Biochemist: How does a small helical binder grip a site that mixes exposed aromatic rings with charged groups and polar loops? The target is a bacterial VOC domain-containing protein, and the minibinder has 69 residues.

Target: MREDGKIDYIEWPGGDLPATKAFYSAAFGWTFADYGPDYVAFEGQGTDGGFAKPQEGSSDRPLVILYAHDLEAMLDKVTAAGGVITAPIFSFPGGRRFHFTDPSGNELGVWSATGVE

Starting binder: RKEEYREMYRSVIESEAFQKDVENGDISKPAHAFNHIYVRMQRRYGSEDEEVQEIFEKFYKEFREKVER

Structure prediction before any mutation:
Amino acid sequence: MREDGKIDYIEWPGGDLPATKAFYSAAFGWTFADYGPDYVAFEGQGTDGGFAKPQEGSSDRPLVILYAHDLEAMLDKVTAAGGVITAPIFSFPGGRRFHFTDPSGNELGVWSATGVE
Amino acid sequence: RKEEYREMYRSVIESEAFQKDVENGDISKPAHAFNHIYVRMQRRYGSEDEEVQEIFEKFYKEFREKVER
């Protein structure tokens, strides 16, 4: 069950995705779902996540994505606590998300599967 | 223009994994996969680029149509 403020997904920069899948499968027993040649996802490894093949516009750092049931309320809390919104709330099929930087300069996301408009 | 991003979206939507996720009723992973493409386009071309928004809206509809069938 998803809880407010918990880590829910991590999106990793991927290099060679076949090699990445082979490494995690061999070393840790992970399994993957392929969403085309440029994205692979895993689940249940402490959190769910994905690896995205690098290209222009991609980050060279993992994106930690937290969960919130009320995304607008969480955006206000983040802002009040000193976070800086780097992407305001946007919709995508299956959810909504915003991005922020924390006081250390890390970029994170917060998403919700509810409240889709 | 931006044909590589259109192909990336098609790959997500047409993937066997997405079809299985729809059948199982949990589309969170393909939703994140879909969204990473949008974020990349926005970072490369800007969030106000008309073609970025056109591509996003087109494939948003296609994604939703598959989920709702």

Structural biologist: It has to cover the rings while leaving polar groups a partner or access to water. All the structures and outcomes here are computed, with no experimental measurement behind them.

Biochemist: The starting binder is the current lead. What happens with M8->H, A17->I and R40->T?

Structural biologist: Binder M8 touches target D38 and Q55, A17 touches target Y35, and R40 hydrogen-bonds to target Q55 and the K53 backbone. Predicted affinity falls. H8 gains a hydrogen bond to D38 and I17 reaches target A33, but T40 loses both of arginine's bonds. No single mutation can be blamed.

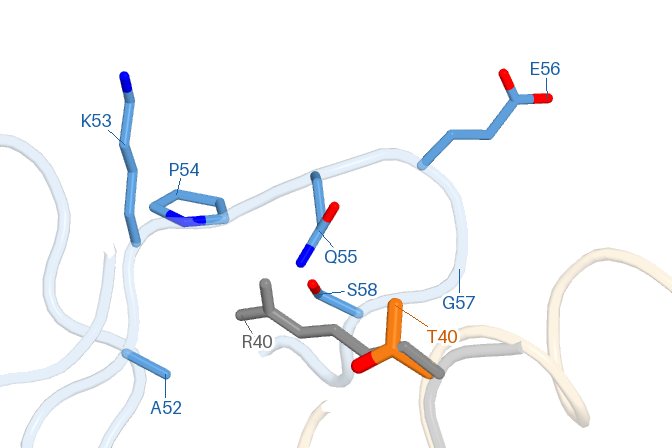
R40->T near target K53, Q55 and G57, with the old side chain gray, the new one orange and target residues blue. These views use one predicted model apiece and draw its polar contacts as dashes; the discussion ignores those that don't recur across predictions.

Biochemist: What about S15->D, K29->F and R64->M?

Structural biologist: Binder S15 and K29 lie against target Y35, K29 also pairs with target E43, and R64 meets target P93. The modelled interaction gets much weaker. D15 bonds to the target G36 backbone and M64 keeps P93. F29 spreads across target Y9, F42, E43 and D48. A bulky ring may sit poorly beside those acids, though its effect isn't isolated.

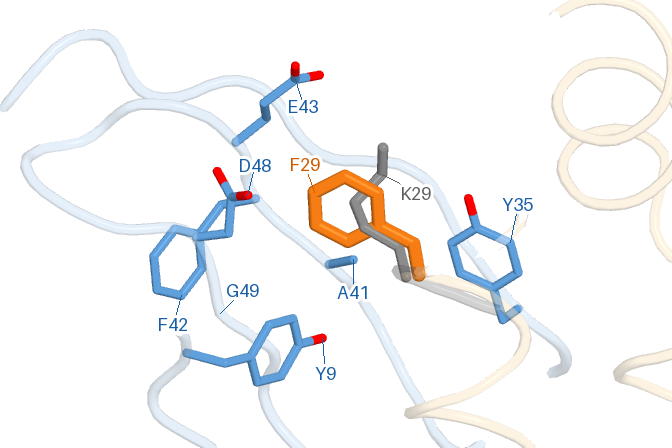
K29->F among target Y9, Y35, E43 and D48.

Biochemist: And R64->H alone?

Structural biologist: This arginine in binder helix 4 rests on target P93. The mutation is predicted to be harmful. Histidine still touches P93, so the contacts don't explain why.

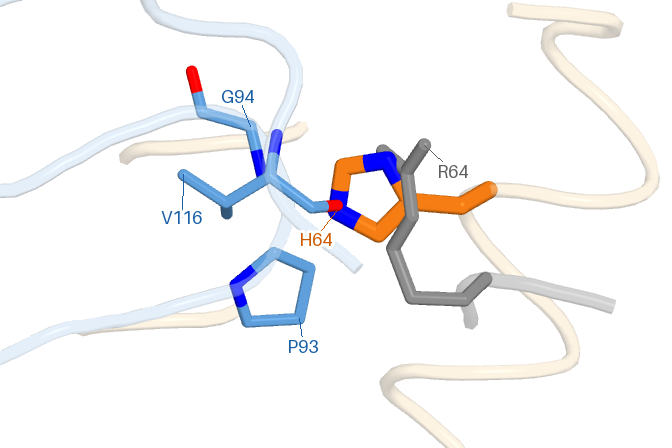
R64->H beside target P93 and G94.

Biochemist: How does a candidate with E4->R, D21->H and R40->Q fare?

Structural biologist: Binder E4 has no steady partner, D21 hydrogen-bonds to target Y35, and R40 to target K53 and Q55. Predicted affinity decreases. H21 keeps its bond, and Q40 keeps the one to K53. R4 pairs with target D38 but approaches the positive K53, so repulsion may contribute.

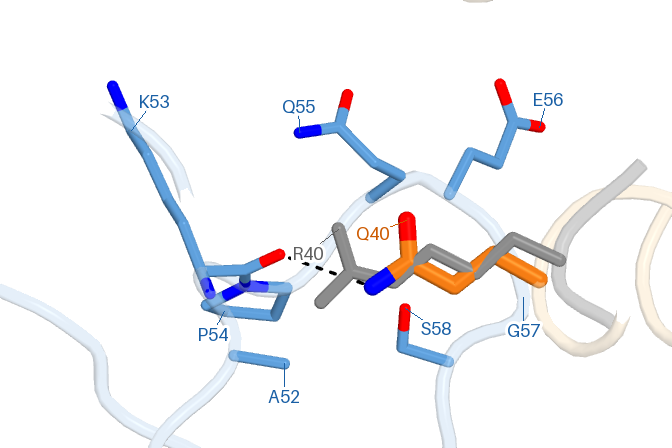
R40->Q near target K53 and Q55.

Biochemist: What do V39->G, R43->A and F63->M do?

Structural biologist: Binder V39 contacts target H99, R43 forms a salt bridge with target E107, and F63 touches target P93. The combination is expected to reduce affinity. M63 keeps P93 and adds target G94, but G39 and A43 only graze target Q55. Stripping those helix 3 side chains plausibly loosens the fit.

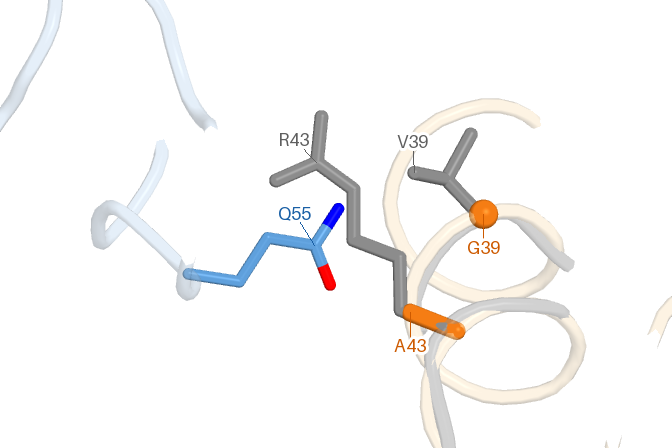
R43->A and V39->G near target Q55, with the old binder overlaid on the new pose.

Biochemist: And A31->Y, V39->S and Y60->W?

Structural biologist: Binder A31 and Y60 contact target F92, while V39 meets target H99. The modelled interaction gets weaker. Y31 reaches target W111 and the R97 backbone, W60 keeps tyrosine's partners, and S39 only brushes H99. Binder K29 slips off target Y35 and A41, so the larger rings may shift the binder.

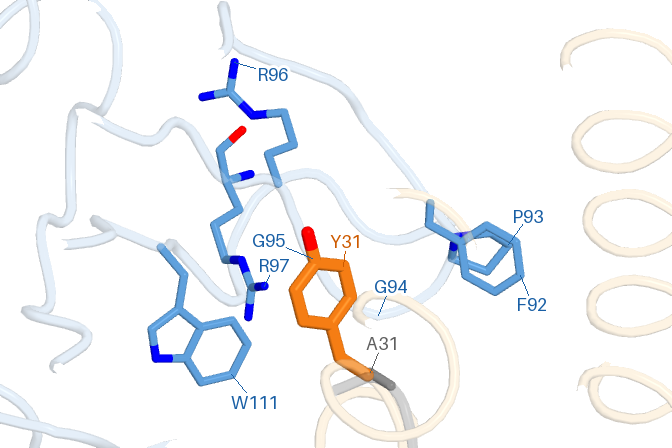
A31->Y among target F92, R97 and W111.

Biochemist: What about R43->P?

Structural biologist: Binder R43 lies against target G57 and pairs with E107. Predicted affinity falls sharply. Proline makes no lasting contact, and binder Y38 and V39 lose target F90 and H99. Lacking a backbone NH, proline probably distorts helix 3 as well as removing the salt bridge.

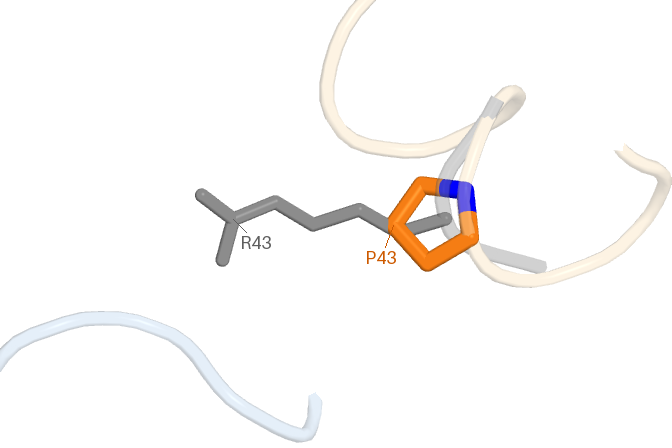
R43->P with the old binder overlaid on the new pose and no target residue near enough to draw.

Biochemist: And F56->Y?

Structural biologist: F56, in binder helix 4, leans on target F92. Adding the hydroxyl is predicted to be harmful. Y56 keeps F92 and binder H32 gains a bond to target R97, but binder Y38 and V39 lose their contacts. The longer side chain may nudge helix 3.

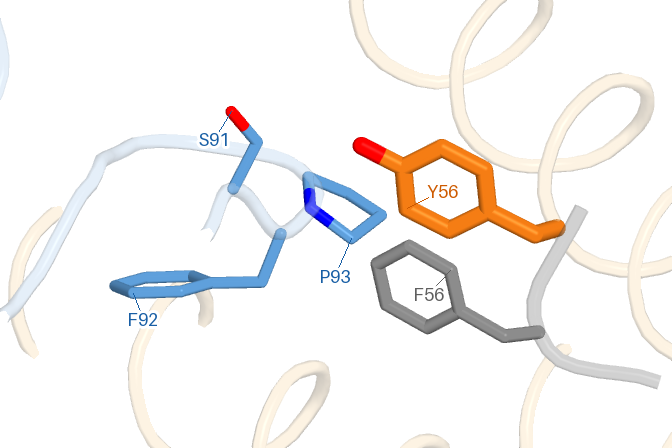
F56->Y beside target S91, F92 and P93.

Biochemist: What does Y60->L do?

Structural biologist: Binder Y60 covers target F92 and P93. Predicted affinity decreases. Leucine retains only P93. Its branched shape may suit this spot poorly, but that doesn't establish a need for a ring.

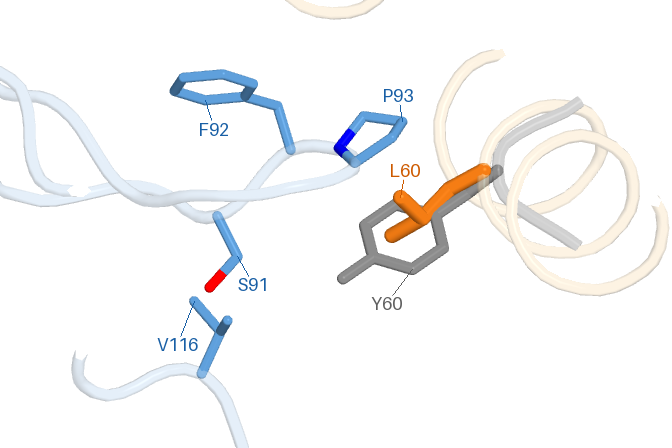
Y60->L near target F92 and P93.

Biochemist: And R40->I?

Structural biologist: Binder R40 hydrogen-bonds to target K53 and Q55 and touches G57 and S58. Predicted affinity rises, and this candidate becomes the current lead. Isoleucine rests against Q55 and G57 without those bonds, while binder H36 gains a hydrogen bond to target E11. A compact hydrophobic neighbor may let that histidine settle better.

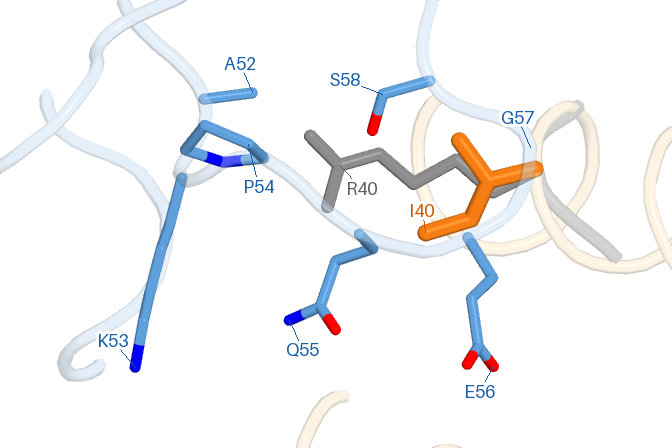
R40->I near target Q55, G57 and S58.

Biochemist: With I40 carried forward, what about F56->H?

Structural biologist: Binder F56 sits against target F92. The swap is predicted to be harmless, with no clear gain, so it isn't kept. Histidine retains F92 and bonds to the target S91 backbone, perhaps offsetting the cost of burying a more polar ring.

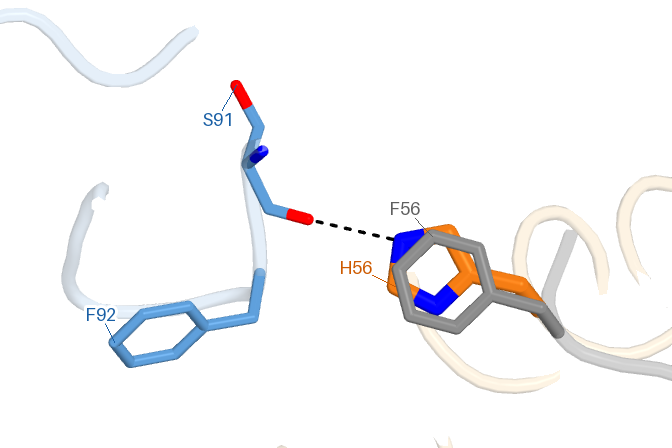
F56->H beside target S91 and F92.

Biochemist: And M8->L?

Structural biologist: M8, in binder helix 1, touches target D38 and Q55. Predicted affinity hardly moves, and the current lead stays. Leucine keeps only D38, suggesting that the Q55 contact contributes little.

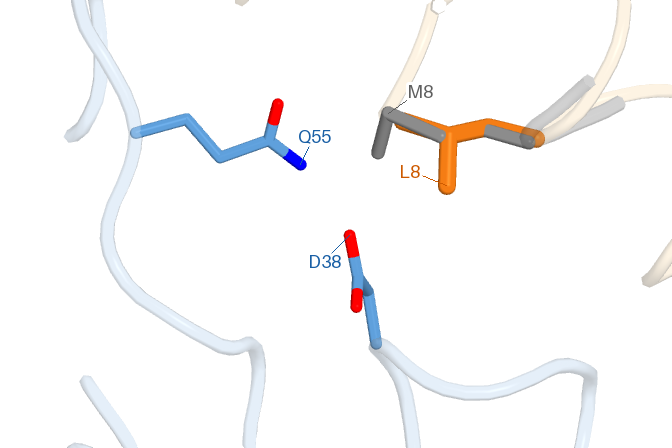
M8->L near target D38 and Q55.

Biochemist: How about K29->L?

Structural biologist: Binder K29 lies along target Y35 and A41 and pairs with E43. The modelled interaction is about as strong, and lysine stays. Leucine touches the same residues without a salt bridge, so hydrocarbon packing may substitute for charge here.

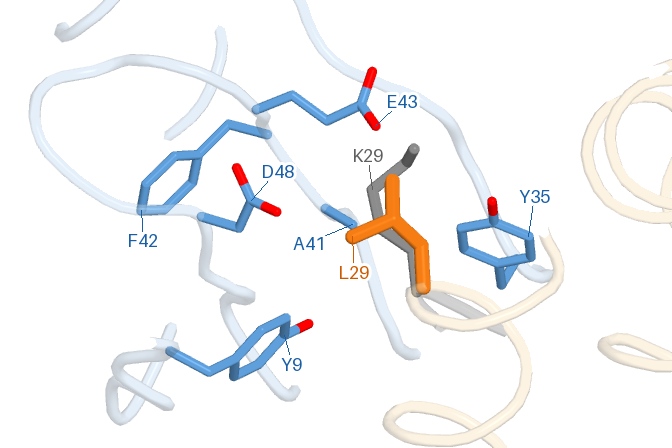
K29->L among target Y35, A41 and E43.

Biochemist: What does S11->M do?

Structural biologist: Binder S11 only skims target Y35, G36 and P37. Predicted affinity is essentially unchanged, so the mutation is left behind. Methionine settles against P37, perhaps gaining too little to repay restraining a flexible side chain.

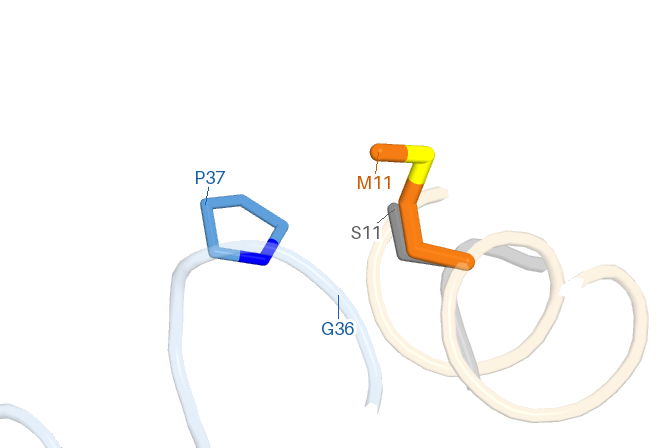
S11->M beside target G36 and P37.

Biochemist: And Y5->F, P30->A and Y60->S?

Structural biologist: Binder Y5 grazes target E56, P30 touches target Y35, and Y60 covers target F92 and P93. Together these mutations are expected to enhance affinity, and all three join the current lead. F5 has no steady contact, A30 keeps Y35, and S60 keeps only P93. Binder I40 shifts from target Q55 and G57 to S58. Alanine may let helix 3 sit better, but nothing isolates it. Since both S60 and L60 lose F92, that loss alone seems not to explain leucine's result.

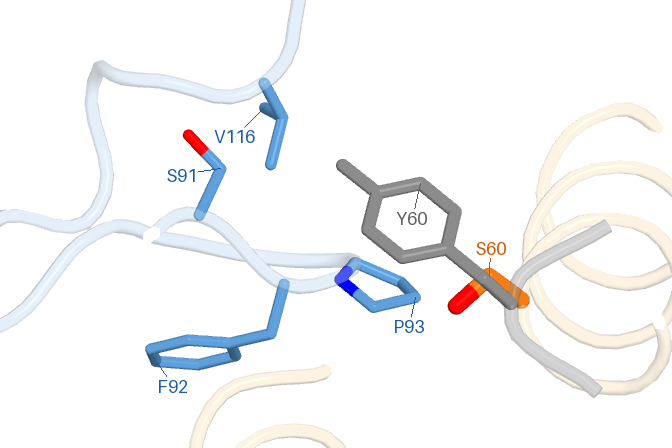
Y60->S near target F92 and P93.

Biochemist: On that background, what about N35->A?

Structural biologist: Binder N35 contacts target F90 and F92. Predicted affinity holds roughly steady, and the current lead stands. Alanine keeps only F92, suggesting that the amide is dispensable.

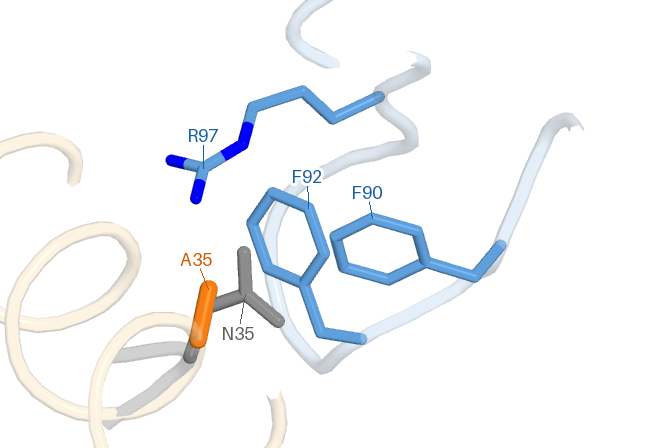
N35->A among target F90, F92 and R97.

Biochemist: And N35->A with V39->D and E68->N?

Structural biologist: Binder N35 touches those same rings, V39 meets target F90 and H99, and E68 has no steady partner. The modelled interaction changes little, so none is kept. A35 retains F92, D39 barely reaches target R97 and H99, and N68 stays free. A new hydrogen bond from binder R43 to H99 may offset the lost packing.

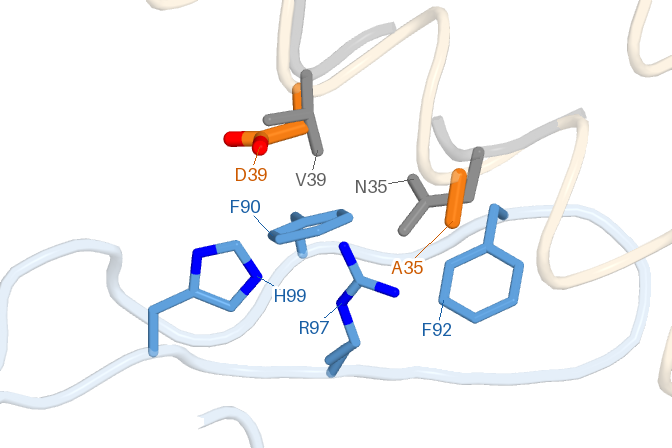
N35->A and V39->D near target F90, F92, R97 and H99.

Biochemist: Which candidate is best overall?

Structural biologist: The one with Y5->F, P30->A, R40->I and Y60->S. Its predicted affinity is far above the starting binder's, and its interface is modelled with confidence.

Final binder: RKEEFREMYRSVIESEAFQKDVENGDISKAAHAFNHIYVIMQRRYGSEDEEVQEIFEKFSKEFREKVER

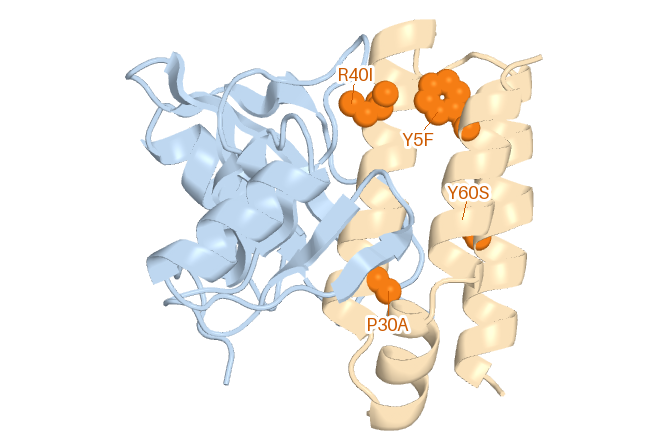
The final complex, with the target pale blue, the binder pale orange and the mutated side chains as orange spheres.

Biochemist: So what does this target want from a binder?

Structural biologist: The predictions favor an intact helix 3 across the target's strands. There, binder H32 meets target Y9 and W111, H36 bonds to target E11, and R43 pairs with target E107. On one flank, binder V12, A17, D21, K29, A30 and A33 surround target Y35. On the other, binder A31, F34, F56 and F63 cover target F92 and P93.

Within the binder, they favor isoleucine over arginine at 40, and arginine at 43 and 64. Position 29 accepts lysine or leucine, and 56 phenylalanine or histidine, while 8, 11 and 35 tolerate some change. F5, A30 and S60 are supported only as a set.

They argue most strongly against proline at 43, and also against tyrosine at 56, leucine at 60 and histidine at 64. Large rings at 29 or 31 are suspect too, though seen only alongside other mutations: those candidates touch more of the target at that position, yet their predicted affinity falls.